# Shaping a nanobody against YunG

The target was the bacterial protein YunG: MISSSEENIKEFQNILYKCWSINSSSKWTSNNPANGQCGVTSLVVNDFFGGDILKTKTLEGWHYYNRIEDNRFDFTDSQFLEKPMYLDILSNREEAFSDTNTEQYEYLRSRIKEYYSNM

The starting nanobody was: QLQLQESGPGLVKPSETLSLTCTVSGGSISAAFYFWGWIRQPPGKGLEWIGHIAVGGLTFYNPSLENRVTISVDTSKNQFSLKLSSVTAADTAVYYCARGRPRIGGKRGRALDYRGQGTLVTVSS

Here is the predicted structure of the unmutated complex.
Amino acid sequence: MISSSEENIKEFQNILYKCWSINSSSKWTSNNPANGQCGVTSLVVNDFFGGDILKTKTLEGWHYYNRIEDNRFDFTDSQFLEKPMYLDILSNREEAFSDTNTEQYEYLRSRIKEYYSNM
Amino acid sequence: QLQLQESGPGLVKPSETLSLTCTVSGGSISAAFYFWGWIRQPPGKGLEWIGHIAVGGLTFYNPSLENRVTISVDTSKNQFSLKLSSVTAADTAVYYCARGRPRIGGKRGRALDYRGQGTLVTVSS
Repeated sequence: MISSSEENIKEFQNILYKCWSINSSSKWTSNNPANGQCGVTSLVVNDFFGGDILKTKTLEGWHYYNRIEDNRFDFTDSQFLEKPMYLDILSNREEAFSDTNTEQYEYLRSRIKEYYSNM
Repeated sequence: QLQLQESGPGLVKPSETLSLTCTVSGGSISAAFYFWGWIRQPPGKGLEWIGHIAVGGLTFYNPSLENRVTISVDTSKNQFSLKLSSVTAADTAVYYCARGRPRIGGKRGRALDYRGQGTLVTVSS
């Protein structure tokens, strides 16, 4: 049970690393692929798995992440040297979308969707 | 133990809409990281993927069928459904509902871990 969920998380995380690029965030680098990806990633995670979009405050502004089945998932935490203080404030798609744009969102969603389209 | 059961009419007239429901028991359709899908097997032929849906609502359809297919989820009933419009005799098949997992690493096959026993749907005048 726990190992199946962990496999699913690892599988999705690996796909994210393959798909993140300058086209999903202007802050992307090969050394920090998750940089600036939190808004766009939280939206795509919500598209696939439902649940809530959460936010917390960081020195650089709002950080977006997800809650699925009462568990927190921050798929972009690798962008940070130290994990943020998670306040788990309820957010929504409109707020997360203000952290990205249509081109970046459609790029990432499309790239991720290709990995699952042969199911 | 998770179980999936197909239900719906076994006979559908040409040009009408084929409508099937899959009832999930022994587990939740809202469980994270699973996809819920439909496959079919026409007489004397192999399995054909119809489509699947993530619980968040994102749908994936076989391109050959996508103009006629709708898959939806009803979490309150722990069910998901298939509607296939404008059917012809070519749509006669055994229809199965299934649960799958996301697959990583490219060219792997479909990752179905549970499948219903199937229901025959005949398209006939």

All structures and binding outcomes here were computed, and none was measured.

## The aromatic contacts and their neighbors

It would seem that F33L+F35Y left predicted affinity lower than the starting design's. In the binder's CDR1 loop, Phe33 had rested against target Ile9, Phe49, Ile68 and Phe73, and Phe35 against target Phe48, Tyr116 and Met119. Losing one ring or adding a hydroxyl to the other may have suited these greasy surfaces poorly, but the candidate could not be placed reliably.

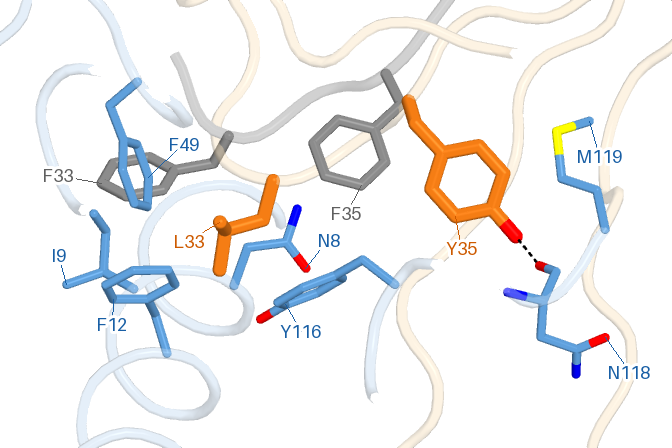
F33L+F35Y is shown near target Ile9, Phe49 and Tyr116, with old side chains gray, new ones orange and target residues blue. Only one of the repeated predictions is pictured each time, with dashes for its possible hydrogen bonds; only those that persist from model to model count as bonds in the text.

In the H52L+G56I variant, the modelled interaction was greatly weakened. In CDR2, His52 had hydrogen-bonded to the backbone of target Tyr116, while Gly56 skimmed target Asn46 through Gly50. Leucine's side chain cannot make that bond, and isoleucine needs far more room than glycine. With no dependable pose, either could have been responsible.

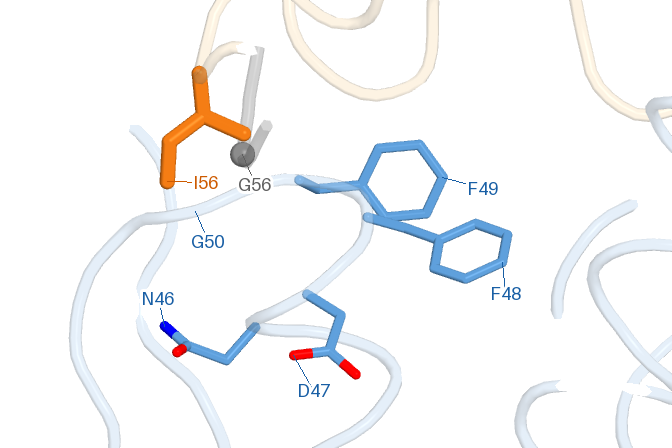
G56I is shown beside target Asn46 through Gly50.

F60D+P102L weakened predicted affinity and left the pose uncertain. Binder Phe60 had lain against target Phe48, Lys113 and Tyr116, and Pro102 in CDR3 had touched the same tyrosine. Burying aspartate's charge there was plausibly costly, though the leucine may also have mattered.

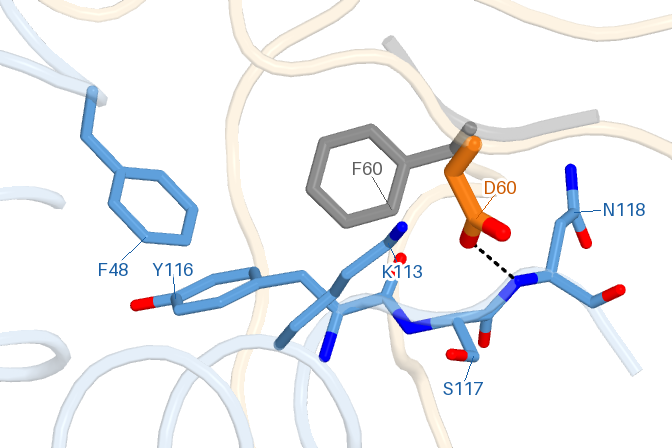
F60D is shown with target Phe48, Lys113 and Tyr116.

## CDR3 and the target's N-terminal helix

The way I see it, R101E was a large predicted gain for binding, and it became the incumbent. Binder Arg101 had formed a salt bridge with target Glu7, whereas Glu101 hydrogen-bonded to target Asn8. Over in CDR2, Leu58 gained packing and a backbone hydrogen bond with target Asp47. Giving up the salt bridge may have let the whole nanobody settle more favorably.

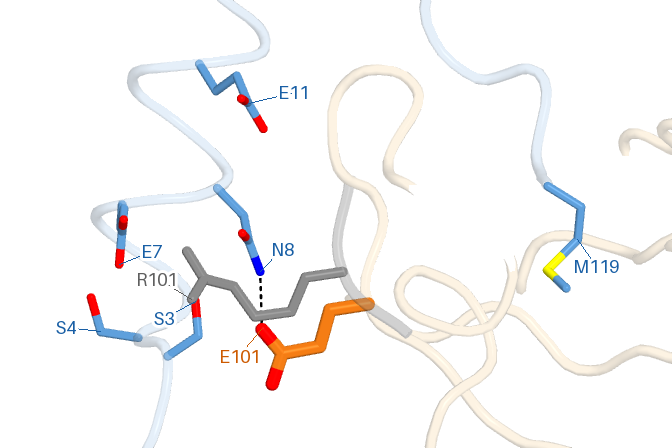
R101E is shown with target Glu7, Asn8 and Glu11.

H52F+I104L seemed to leave computed affinity far below the new incumbent's. Binder Phe52 found no stable partner, while Leu104 kept its backbone bond to target Glu11 but shifted its packing from Glu11 and Ile15 to Ile15 and Tyr115. Binder Glu101 also lost its bond to target Asn8. Neither mutation could be blamed alone.

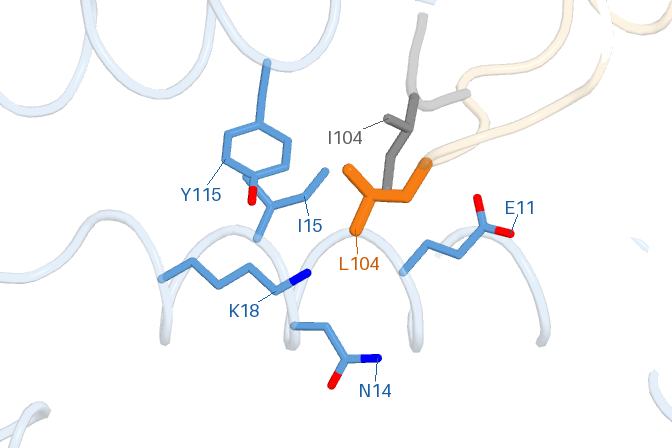
I104L is shown with target Glu11, Ile15 and Tyr115.

In the R103A variant, the predicted interaction was weakened. Binder Arg103 had only grazed the target around Glu11 and Tyr116, and alanine did much the same, so direct contacts did not explain the loss.

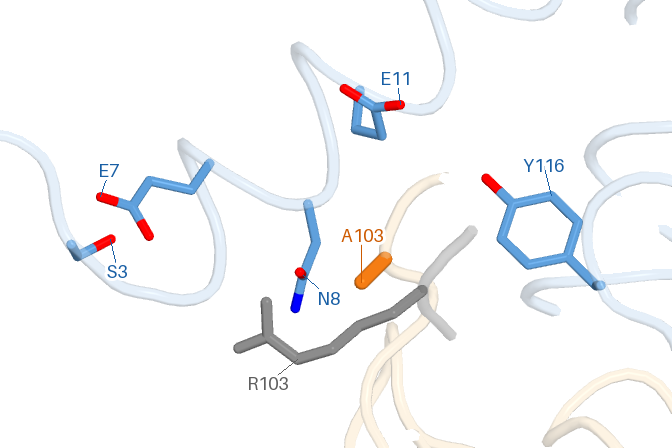
R103A is shown near target Glu7, Glu11 and Tyr116.

## Around target Phe48 and Phe49

As for F60L, it sharply weakened predicted affinity. Binder Leu60 still met target Lys113 and Tyr116 but no longer reached Phe48. A short, branched side chain may have fitted poorly where a flat ring had been.

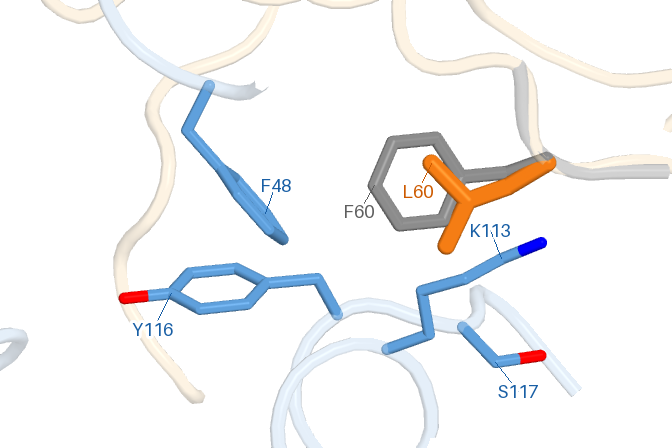
F60L is shown with target Phe48, Lys113 and Tyr116.

To my eye, H52T+V55M was a large loss for modelled binding. Binder Val55 had nestled against target Phe49, but Met55 merely brushed target Phe48, and Thr52 made only glancing contact with target Met119. The hydrogen bonds to target Asp47 and Asn8 both vanished, suggesting that the pair unsettled the wider interface.

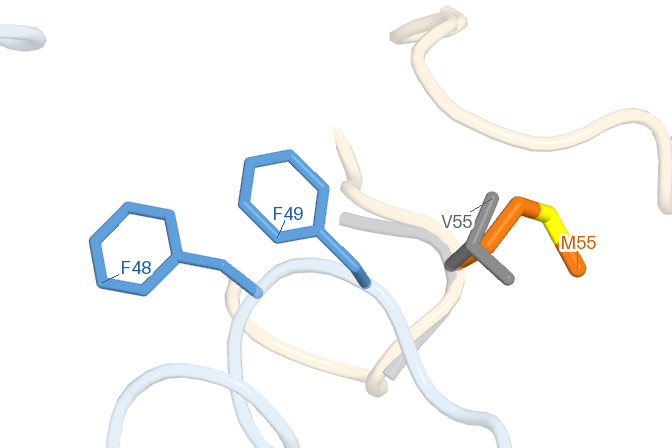
V55M is shown beside target Phe48 and Phe49.

It would seem that A32R left predicted affinity lower. In CDR1, Arg32 kept alanine's backbone bond to target Glu69 but lost the packing against it, and binder Glu101 let go of target Asn8. Despite the neighboring opposite charge, the arginine formed no salt bridge.

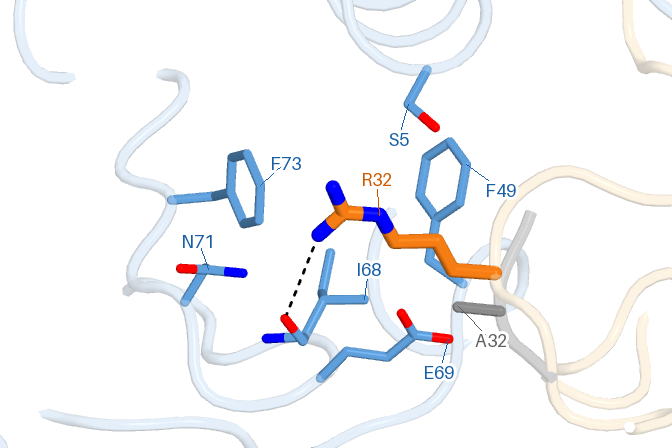
A32R is shown with target Phe49, Ile68 and Glu69.

In the F60M variant, the computed interaction was roughly preserved, and the incumbent stayed. Binder Met60 touched target Lys113 and Tyr116 but not Phe48, just as leucine had. That missing contact therefore could not explain leucine's result alone; flexible, unbranched methionine perhaps adapted better to the space.

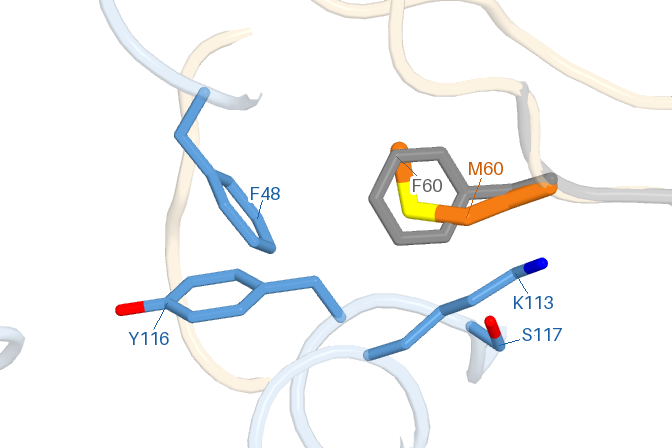
F60M is shown with target Phe48, Lys113 and Tyr116.

G56A reduced predicted affinity. Binder Gly56 had made a backbone-to-backbone hydrogen bond with target Phe48, while alanine leaned on target Asp47 instead. Binder Val55 lost its contact with target Phe49, and Leu58 its backbone bond to target Asp47. Even a methyl group apparently disturbed this close approach of the two main chains.

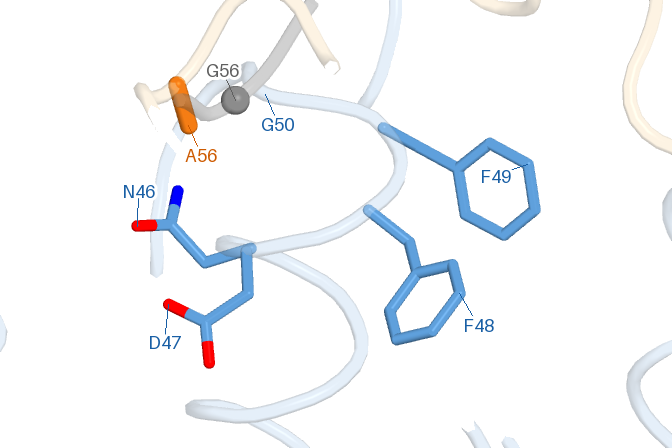
G56A is shown beside target Asp47, Phe48 and Phe49.

## CDR3 and the target's C-terminal end

The way I see it, E101Y was a non-event for predicted binding, so glutamate was kept. Binder Tyr101 packed against and hydrogen-bonded to both target Asn8 and Tyr116, without benefit from the extra contacts. Since such different residues performed alike, the earlier gain probably came from removing arginine or engaging Asn8 rather than from negative charge.

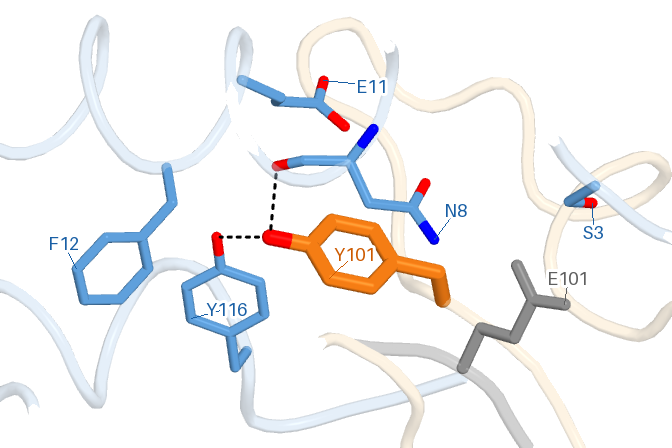
E101Y is shown with target Asn8, Phe12 and Tyr116.

G105Y appeared to leave computed affinity higher, and it joined R101E in the incumbent. Binder Gly105 had made no lasting contact, whereas tyrosine reached target Met119. Aromatic rings pair well with methionine, and covering that nonpolar side chain plausibly supplied the gain.

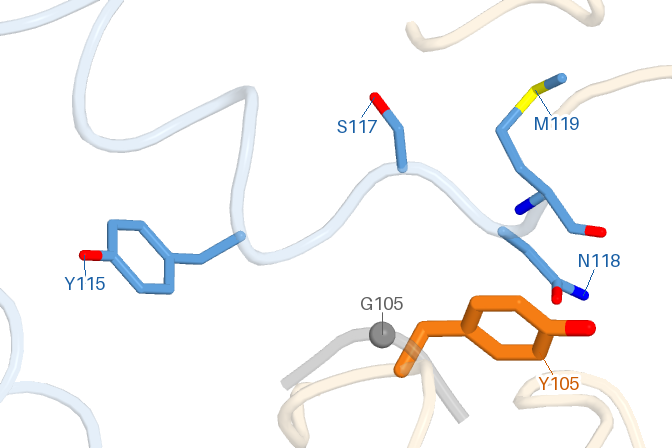
G105Y is shown near target Tyr115 and Met119.

## CDR1 and CDR3 around target Asn8

In the A32M variant, the predicted interaction was greatly weakened. Binder Met32 kept the backbone bond to target Glu69 and spread over Ile9, Phe49, Ile68 and Phe73. However, binder Phe33 lost its own contacts with the latter two. Methionine seemed to compete with its neighbor for a patch already occupied.

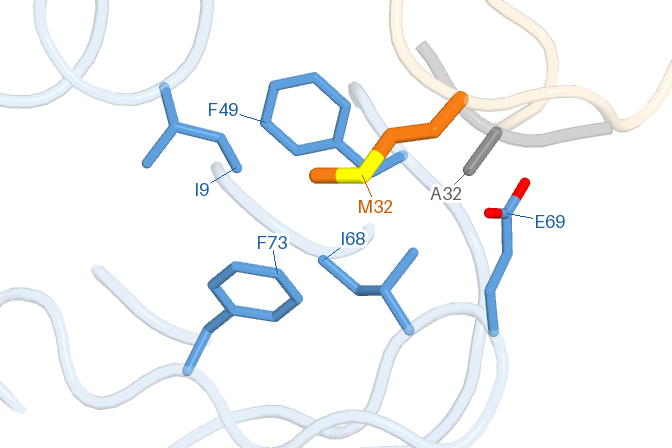
A32M is shown with target Ile9, Phe49, Ile68 and Phe73.

R103A, now on the incumbent carrying Tyr105, sharply weakened modelled affinity. Binder Ala103 gained a backbone bond to target Asn8, while binder Glu101 lost its bond to that residue. Both alanine results suggested an indirect role for arginine, perhaps in shaping CDR3 or complementing nearby target Glu11.

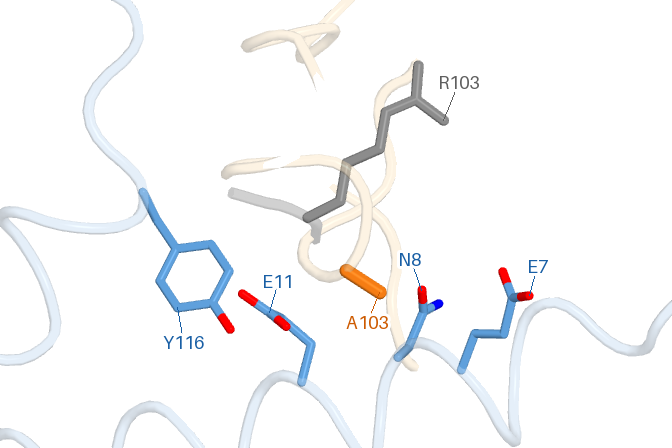
R103A is shown with target Asn8, Glu11 and Tyr116.

## The hydrophobic center

As I read it, V55A+P102M was a predicted gain for binding, and both mutations entered the incumbent. Binder Ala55 retained valine's backbone bond to target Phe48 and its contact with Phe49. Binder Met102 added target Phe48 to proline's partners, Phe49 and Tyr116, and binder Tyr105 gained a backbone bond with target Tyr115. Some contacts went, including binder Phe35's with target Phe48. Methionine may have filled the aromatic cluster better, but neither mutation was tried alone.

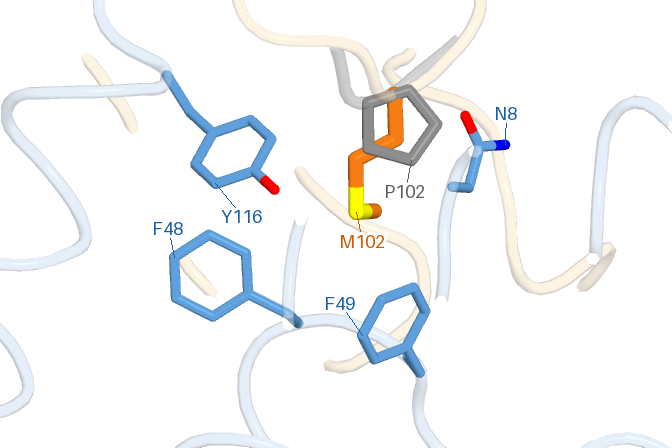
P102M is shown with target Phe48, Phe49 and Tyr116.

It would seem that L58D left predicted affinity far lower. Binder Leu58 had sat among target Asp47, Phe48, Arg109 and Lys113. The candidate gave no trustworthy pose, but a carboxylate would likely repel that aspartate and sacrifice nonpolar packing, despite the two basic neighbors.

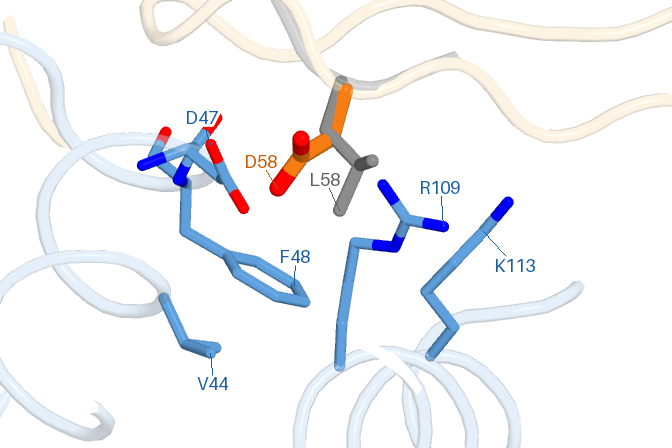
L58D is laid onto the earlier design's pose beside target Asp47, Phe48, Arg109 and Lys113.

In the F60W variant, the modelled interaction was about the same, so phenylalanine stayed. Binder Trp60 kept the contacts with target Phe48, Lys113 and Tyr116, reached Ser117 and hydrogen-bonded to the Lys113 backbone. The larger ring seemed to fit without adding a clear advantage.

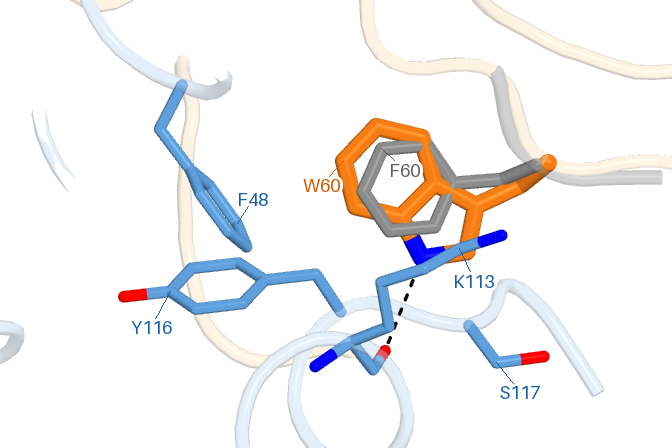
F60W is shown with target Phe48, Lys113, Tyr116 and Ser117.

## What YunG wants from a binder

The best design carried V55A+R101E+P102M+G105Y, had a confidently modelled interface and was predicted to bind far better than the start: QLQLQESGPGLVKPSETLSLTCTVSGGSISAAFYFWGWIRQPPGKGLEWIGHIAAGGLTFYNPSLENRVTISVDTSKNQFSLKLSSVTAADTAVYYCARGEMRIYGKRGRALDYRGQGTLVTVSS

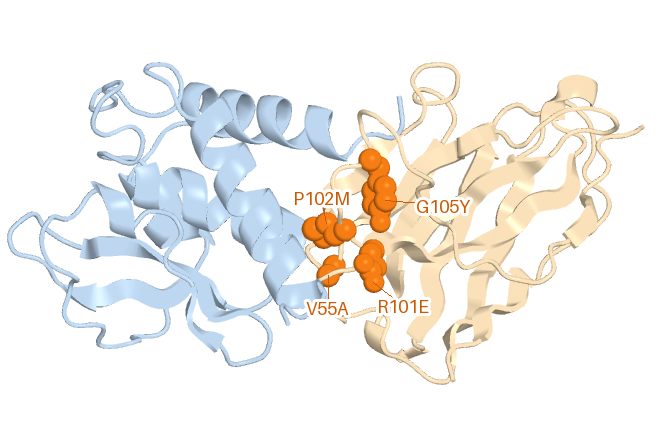
The final complex is shown with the target pale blue, the binder pale orange and the mutated side chains as orange spheres.

The predictions favor nonpolar cover over target Phe48, Phe49 and Tyr116, supplied by binder Phe33, Phe35, Leu58 and the Ala55 and Met102 pair, with phenylalanine, tryptophan or methionine at position 60. They also favor keeping binder His52 and Gly56, with the CDR2 backbone close enough to bond with target Asp47 and Phe48. In CDR3, they prefer glutamate or tyrosine at 101 facing target Asn8, arginine at 103 and tyrosine at 105, with Ile104 resting on target Glu11 and Ile15.

In the binder, they argue against long side chains at 32, added bulk at 56, aspartate in the hydrophobic center, leucine at 60 and arginine at 101. New contacts alone did not ensure better predicted binding, particularly when neighboring residues lost theirs.